Substitutions in an antibody Fv against a Nocardia ABM domain protein

The target is an ABM domain-containing protein from Nocardia. The site spans two helical stretches, the neighbouring loops and a bit of strand. All structures and effects here come from computational prediction, and real binding may differ.

Target sequence: MSDSPIIAIVALRVKSGAAAAARDTLAKSIPDTRAFPGCLNVTLLADAADEHRITLIEEWASLEHDRAYRKWRAGEGAVPGMADLFEGIPQFSHHTRIGE

Starting Fv: VH: DVQLQESGPSLVKPSQTLSLTCSVTGDSTIYDVMSWIRKFPGNRLEYMGYVSGIGNTRYNPSLKSRISITRDTSKNQYYLDLNSVTTEDTATYYCANGNFQYWGQGTLVTVSA VL: DIVLTQSPATLSVTPGNSVSLSCRASQSISILLHWYQQKSHESPRLLIKFTKPPGSGIPSRFSGSGSGTDFTLSINSVETEDFGMYFCQQGYKFPFTFGGGTKLEIK

Backbone model:
């Protein structure tokens, strides 16, 4: 059975003064994300008007792959110092493609 | 461009540890994933595992008790250790980056009594 | 582990003709199928990632198609430099696995 890809949008709010550190840390972690089973694409974005608003657009082969990746990042794949760079809790939304 | 080169012994005795180095030169990101892959006689390829730019590892379960993949970012080098080798470990060993665009030339390792 | 079965094991072709190489997965792997070329005494060369070419540097005569379990590498108008081994690889489930290969040789 063919599965539709899942697009995960992850919204992050960087602490004041931490924008450069957040960008560096995310840049170090994204190759791991791209190498994780089922990852089709990762795009790192900063809001054009506010460098402290960061969005990751991730494409996964299935929701199961997305969930496995999140579990891995919460445990064995944790990135040292990552959580300290952000305010609040990351905001996630999950989407399927509905048009061209 | 990025260039990868494997180095290490070409002959290892059974029960010993096979140790290889992957040296990276050229314009590369130090945060890339580095994988080890081996090709057995008869053209069968096996993915062995990787180390990430932040030091996380994943190993093929068939090798997990025997394999260690590490890195030294100051030297831009990556290392494969495979413990307790047998003649079944005779293969050409490759390192490759995370998107598999760049591969080393490969090094043949023979395990022989 | 996900098994990838490549067929045929050997494919003889006259330069100028077109060929198709098959890779079948033991379970669905979505579009996470990649193709490599390996010529004698060379390292593998990535041709196709996610059933699409990786970009510049790969001749347009190479194309990939398929999803799920059945995948095809097509080579339109084979050239003499194309002879060698071709492998498929899945990125859907760890450990990543390779097919057994197809040898493309001159007829």
């Amino acid at each position: 059975m063919s599965d539709s890809p899942i697009i995960a949008i992850v919204a992050l709010r960087v602490k004041s003064g931490a924008a450069a550190a957040a960008r560096d840390t995310l840049a170090k972690s994204i190759p791991d994300t791209r190498a994780f089973p089922g990852c089709l694409n990762v795009t790192l974005l900063a809001d054009a008007a506010d460098e402290h608003r960061i969005t990751l657009i991730e494409e996964w082969a299935s929701l199961e792959h997305d969930r496995a990746y999140r579990k891995w990042r919460a445990g064995e794949g944790a990135v040292p110092g990552m959580a300290d760079l952000f305010e609040g809790i990351p905001q996630f939304s999950h989407h399927t493609r509905i048009g061209e | 461009d990025v260039q990868l080169q494997e180095s290490g012994p070409s002959l290892v005795k059974p029960s010993q540890t096979l140790s290889l180095t992957c040296s990276v030169t050229g314009d590369s990101t130090i945060y890339d994933v580095m994988s080890w892959i081996r090709k057995f006689p008869g053209n069968r390829l096996e993915y062995m595992g990787y180390v990430s730019g932040i030091g996380n590892t994943r190993y093929n379960p068939s090798l997990k008790s025997r394999i260690s993949i590490t890195r030294d970012t100051s030297k831009n080098q990556y290392y494969l250790d495979l413990n307790s080798v047998t003649t079944e470990d005779t293969a050409t060993y490759y390192c490759a980056n995370g998107n598999f665009q760049y591969w080393g030339q490969g090094t043949l390792v023979t395990v022989s009594a | 582990d996900i098994v990838l079965t490549q067929s045929p094991a050997t494919l003889s072709v006259t330069p100028g003709n077109s060929v198709s190489l098959s890779c079948r997965a033991s379970q669905s792997i979505s579009i996470l199928l990649h193709w490599y070329q390996q010529k004698s005494h060379e390292s593998p060369r990535l041709l196709i990632k996610f059933t699409k070419p990786p970009g510049s540097g790969i001749p347009s005569r190479f194309s990939g198609s398929g999803s799920g379990t059945d995948f095809t590498l097509s080579i339109n108008s084979v050239e003499t430099e194309d002879f060698g081994m071709y492998f498929c690889q899945q990125g859907y489930k760890f450990p990543f696995t390779f097919g057994g290969g197809t040898k493309l040789e001159i007829k």

Numbering is sequential along each chain. Binder residues are marked VH or VL, and unmarked ones belong to the target.

In the starting design, VH lay across Lys28, Pro31, Asp32, Trp72 and Val79, VL met Gly38, Leu40 and His65, and both chains reached Pro37. Each variant was built on and compared with the baseline, the best design up to then.

After VH I54S with VL G91S/K93E, the Fv was predicted to hold the target much more loosely. It could not be placed reliably. VH Ile54 had rested on Lys28 and Val79, VL Gly91 had a backbone hydrogen bond with Gly38, and VL Lys93 only grazed Pro37. Serine offers less nonpolar surface than isoleucine, which may have contributed.

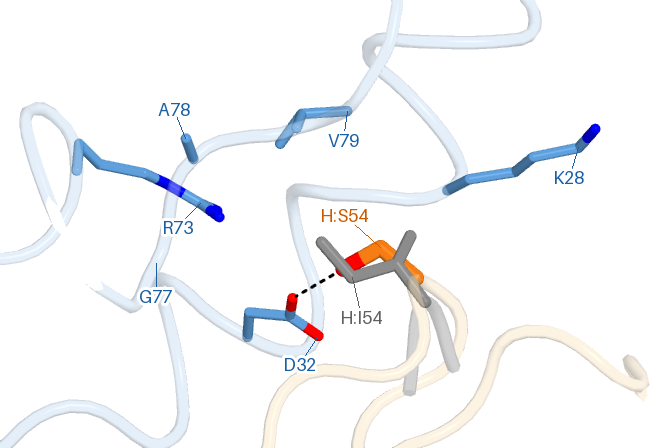
VH I54S near Lys28 and Val79, with the old side chain gray, the new one orange and target residues blue. Dashes in these pictures mark polar contacts in a single prediction; the text counts only contacts that most of the models share.

VH Y31W/I54P with VL L32I made a far poorer predicted binder, with no dependable binding arrangement. The original side chains had covered Lys28 (both VH positions), Val79 (VH Ile54), and Gly38 and Leu40 (VL Leu32). Proline restricts the backbone and tryptophan needs room, but the causes could not be separated.

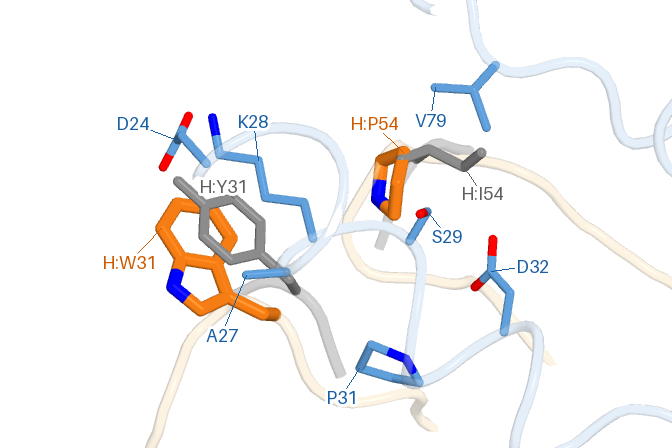
VH Y31W/I54P beside Asp24, Lys28 and Val79.

VH I54R with VL F94Y was neutral for computed binding. VH Arg54 only skimmed Lys28, Ser29, Val79 and Pro80, while VL Tyr94 settled against Pro37, which the phenylalanine had merely brushed. A loss and a gain may have cancelled.

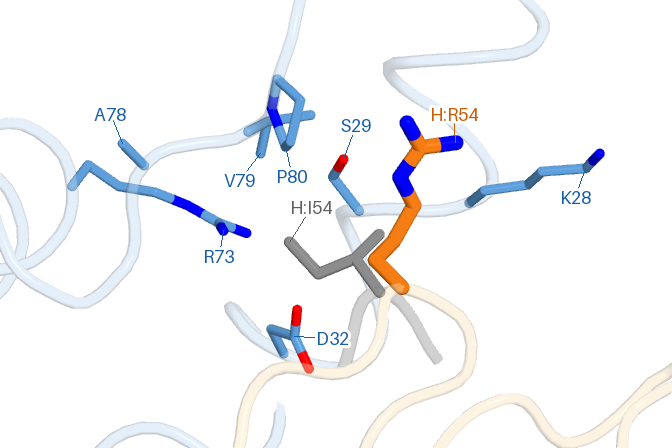
VH I54R among Lys28, Ser29, Val79 and Pro80.

With VH N56I and VL F96P, predicted binding dropped sharply. VH Asn56 had leaned on Trp72 and VL Phe96 on Pro37. The variant gave no trustworthy complex to show which change mattered.

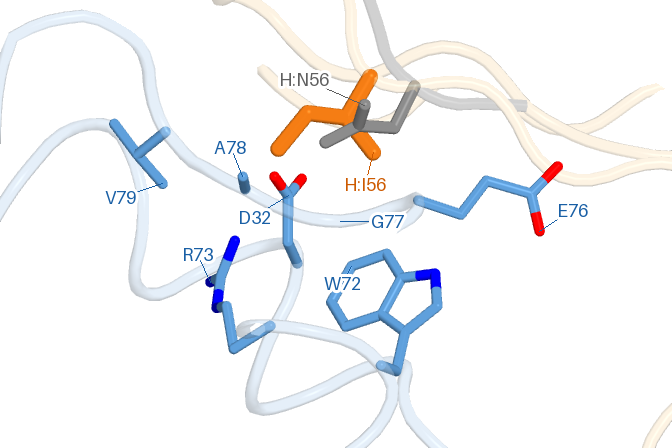
VH N56I near Trp72 and Gly77.

After VL L32F/F96Y, the modelled grip was much weaker, and the Fv's position was uncertain. Both side chains grew, one against Gly38 and Leu40 and the other against Pro37, so crowding was a possible cause.

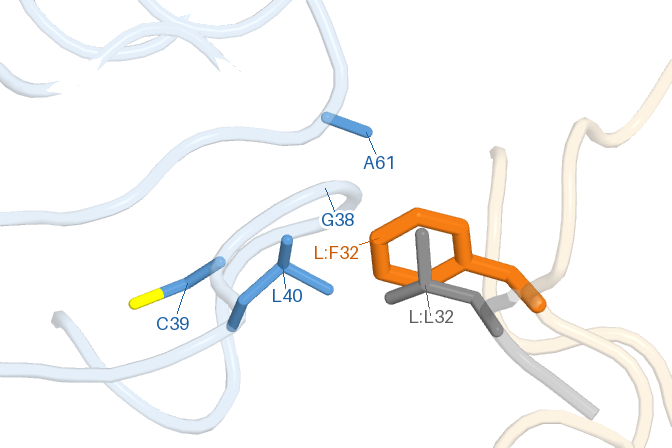
VL L32F beside Gly38 and Leu40.

VL L32V/G91N gave an equivalent predicted binder. The shorter VL Val32 lost Gly38 and only brushed Leu40 and Ala61. VL Asn91 kept the hydrogen bond with Gly38, which runs between backbones and so needs no particular side chain.

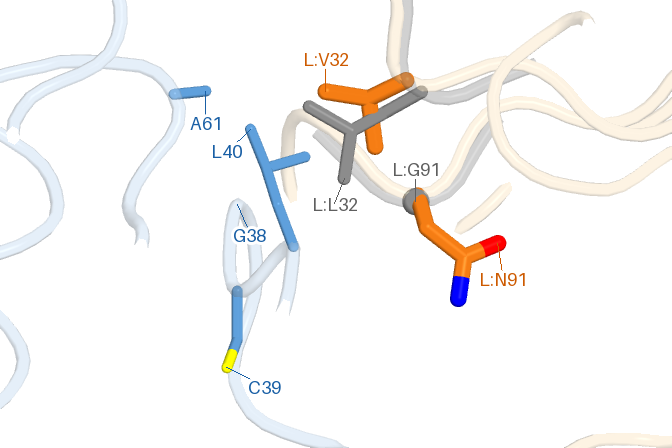
VL L32V/G91N near Gly38, Leu40 and Ala61.

VL L32F/Y92V was a large loss for predicted binding, leaving no credible placement. VL Tyr92 had both lain against His65 and hydrogen-bonded to it through the backbone, and valine cannot supply a ring's broad surface. This was also the second large loss involving VL Phe32, so either could have been responsible.

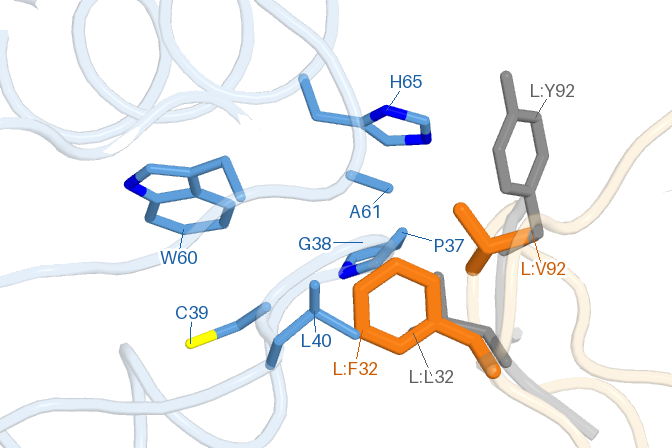
VL L32F/Y92V laid onto the earlier design's pose, near Gly38, Leu40 and His65.

With VH Y31E and VL S28N/L32M, computed binding went down. VH Glu31 still lay against Lys28, VL Asn28 just reached Asp3, and VL Met32 added Ala61 to Gly38 and Leu40. These contacts did not explain the decline, though the tyrosine ring may have been worth more than a charge complementary to the lysine.

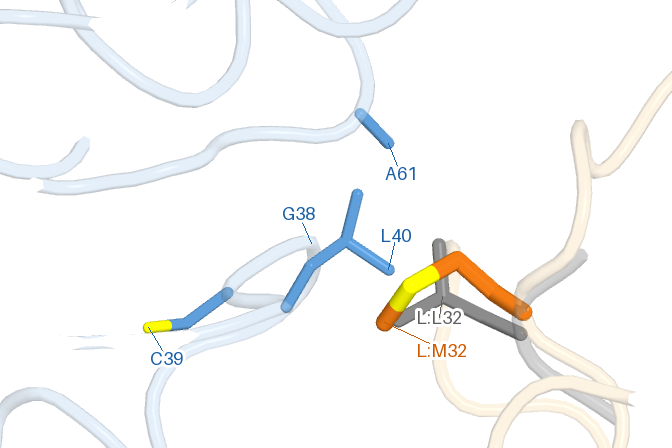
VL L32M beside Gly38, Leu40 and Ala61.

After VH I54L/N56I, the Fv was predicted to hold on more tightly, and this became the baseline. VH Leu54 kept Lys28 and Val79 and added Ser29, while VH Ile56 kept Trp72 and added Gly77. Aliphatic side chains plausibly suit this patch of indole, valine and lysine methylenes. Evidently VH N56I had not been enough by itself to cause the earlier large loss.

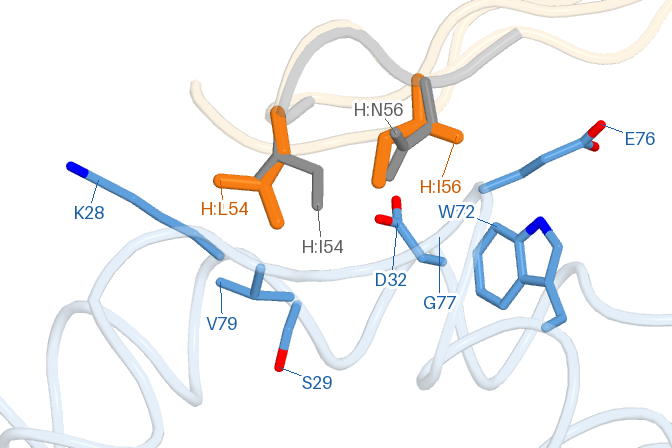
VH I54L/N56I among Lys28, Ser29, Trp72, Gly77 and Val79.

VH Y31Q/R58L with VL I31F made a much poorer predicted binder. VH Gln31 stayed on Lys28, but VH Leu58 lost the arginine's contact with Pro37 and VL Phe31 lost the isoleucine's with Leu40. New contacts from VH Ile56 to Val79 and VL Leu32 to Ala61 apparently did not compensate.

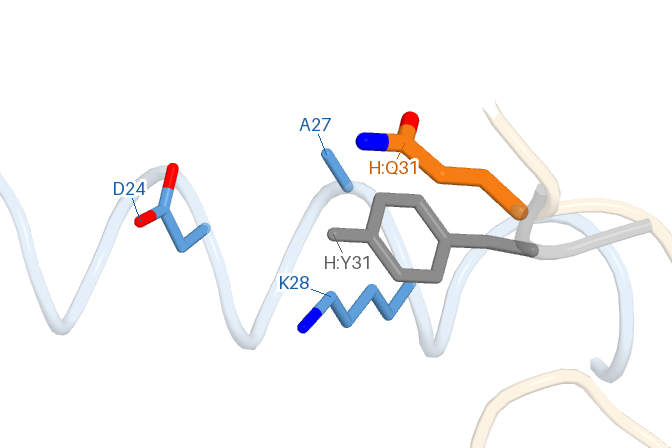
VH Y31Q near Asp24, Ala27 and Lys28.

VH Y31M/R58L was a loss for modelled binding. VH Met31 left Lys28 and only grazed Pro31, and VH Leu58 left Pro37 and only grazed Trp72, although VL Phe94 closed up on Pro37. Leucine may simply lack the arginine's reach.

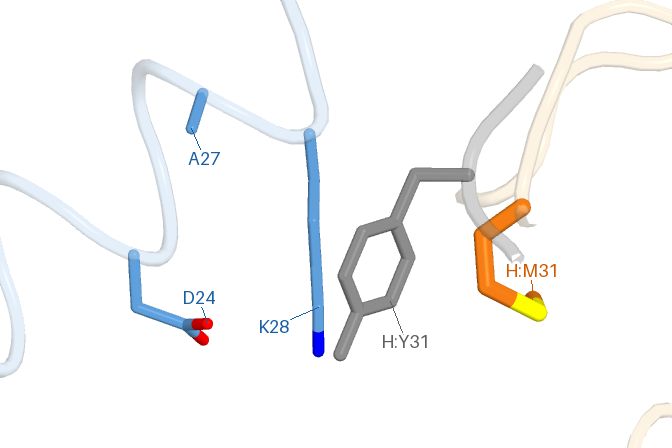
VH Y31M near Asp24, Ala27 and Lys28.

With VH I56D and VL L32V/Y92G, predicted binding fell steeply, and no arrangement was convincing. A carboxylate replaced the isoleucine on Trp72 and Gly77, and glycine removed the ring lying on Ala61 and His65. Those were likelier causes than VL L32V, which had been tolerated before.

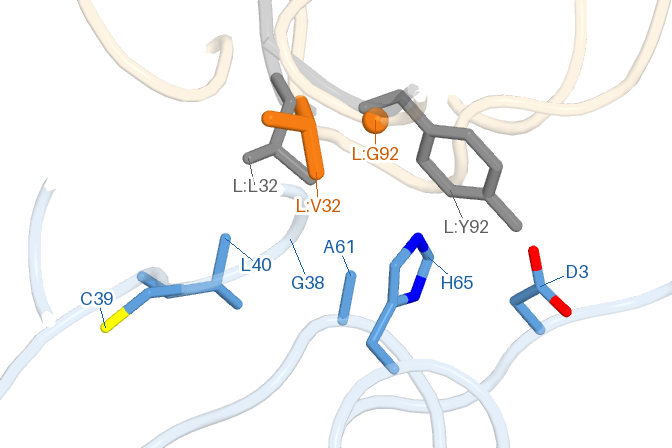
VL L32V/Y92G near Gly38, Leu40, Ala61 and His65.

After VH I30T with VL S30L, the computed hold was tighter, and both were carried forward. VL Ser30 had hardly reached Ala61, whereas leucine lay against both Ala61 and Asp3. VL Leu32 also gained Ala61, while it and VL Ile31 let go of Leu40. VH position 30 had no steady contact before or after, so the added surface around Ala61 was the likelier reason.

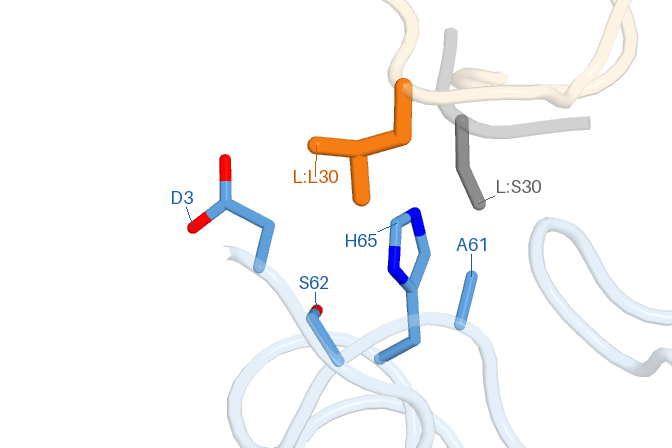
VL S30L beside Asp3 and Ala61.

VH M34W/N99R with VL G91S made a better predicted binder, and it became the baseline. VH Asn99 had only brushed Arg34 and Ala35, while the new arginine lay against Arg34. Like charges usually repel, but arginines can stack, which may have offset that cost. VH Trp34 made no steady target contact, VL Ser91 kept the backbone bond with Gly38, and VH Val33 gained Asp32. No single substitution could be credited.

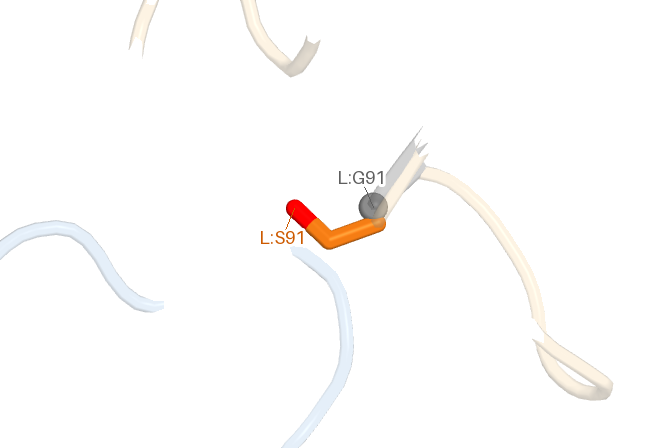
VL G91S, with no target residue close enough to be drawn.

VH V33A with VL K93E was a loss for predicted binding. VH Val33 had fitted against Pro31 and Asp32, and alanine scarcely reached them. VL position 93 grazed Pro37 either way, which pointed to the missing valine methyls.

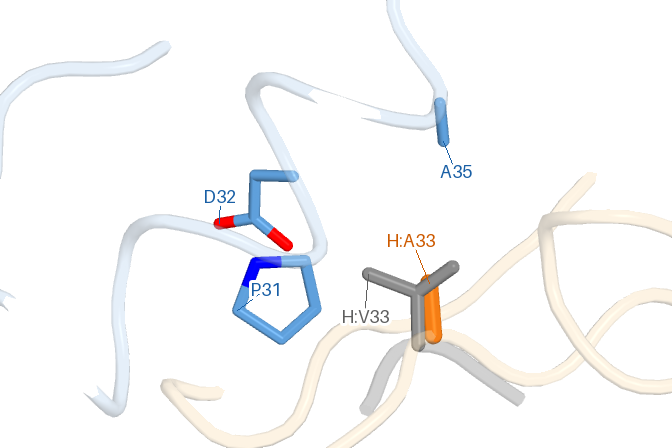
VH V33A near Pro31, Asp32 and Ala35.

With VH D32G and VL L32V/F94L, computed binding was about unchanged. VL Val32 kept Gly38 but lost Ala61, VL Leu94 moved in against Pro37, and VH Tyr50 gained a hydrogen bond to Asp32. VH position 32 only skimmed Pro31 before and after. These changes seemed to balance.

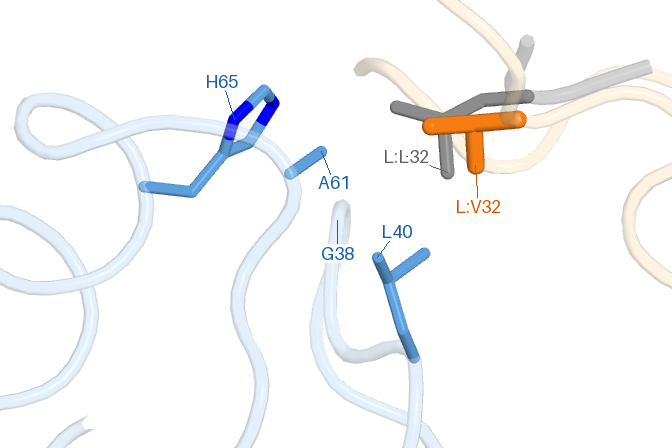
VL L32V near Gly38, Leu40 and Ala61.

After VL K93E/F96P, the Fv was predicted to hold about as tightly as the baseline. VL Glu93 still grazed Pro37, but VL Pro96 lost that residue and VH Ile56 lost Gly77. The contacts did not explain why this cost so little, when VL F96P had been part of a large loss on the starting design.

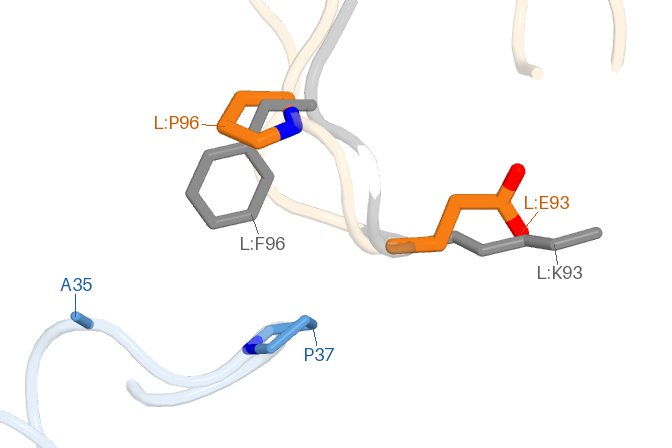
VL K93E/F96P near Ala35 and Pro37.

VL G55D/K93E gave an equivalent predicted binder. VL position 55 had no steady target contact with either residue, and VL position 93 stayed at the fringe of Pro37, so the added acids probably had little to act on.

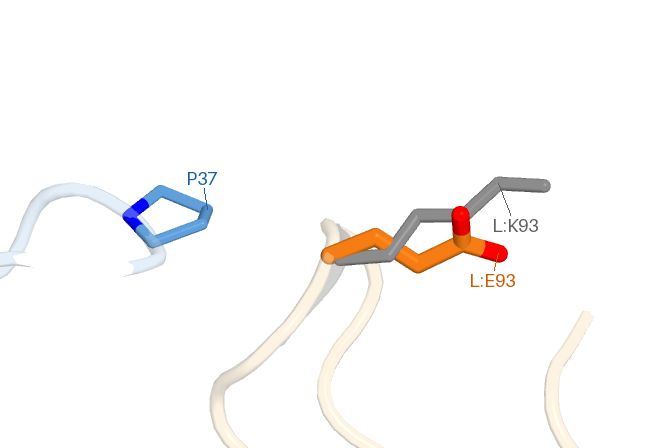
VL K93E near Pro37.

The best design overall carried VH I30T/M34W/I54L/N56I/N99R and VL S30L/G91S. It was predicted to bind far better than the start, with a confidently modelled interface.

Final Fv: VH: DVQLQESGPSLVKPSQTLSLTCSVTGDSTTYDVWSWIRKFPGNRLEYMGYVSGLGITRYNPSLKSRISITRDTSKNQYYLDLNSVTTEDTATYYCANGRFQYWGQGTLVTVSA VL: DIVLTQSPATLSVTPGNSVSLSCRASQSILILLHWYQQKSHESPRLLIKFTKPPGSGIPSRFSGSGSGTDFTLSINSVETEDFGMYFCQQSYKFPFTFGGGTKLEIK

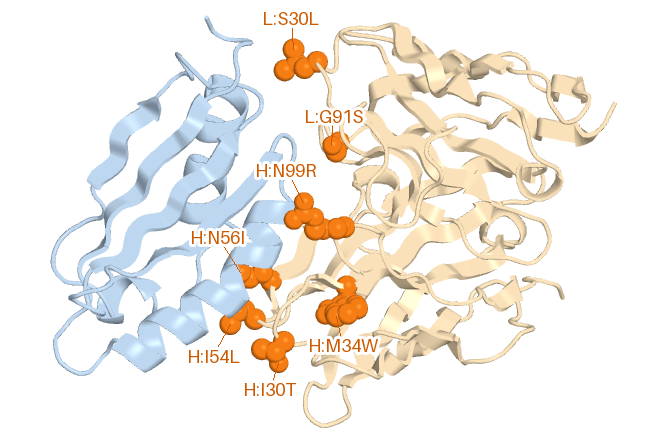
The final complex, with the target pale blue, the binder pale orange and side chains that differ from the start as orange spheres.

On VH, the predictions favored aliphatic side chains: Leu54 over Lys28, Ser29 and Val79, Ile56 over Trp72 and Gly77, and Val33 against Pro31 and Asp32. They also favored keeping VH Tyr31, which in the final complex covered Ala27 and Lys28 and hydrogen-bonded to Asp24, with VH Thr30 joining it on Lys28. Long side chains suited two other spots, VH Arg58 against Phe36 and Trp72, and VH Arg99 against Arg34.

On VL, they favored Leu30 on Asp3 and Ala61, a modest aliphatic residue at 32 beside Gly38, and the Tyr92 ring and backbone against His65. VL position 91 bonded to Gly38 through its backbone as glycine, asparagine or serine. VL Phe50 and VL Phe96 covered Leu40 and Pro37, though the latter seemed dispensable in the improved design, and VL positions 93 and 94 were fairly permissive.

The predictions argued against replacing VH Tyr31, VH Arg58 or VL Tyr92, shrinking VH Val33, and putting serine or proline at VH 54, aspartate at VH 56 or phenylalanine at VL 32. Each of these came with other substitutions, so the individual preferences remain inferences.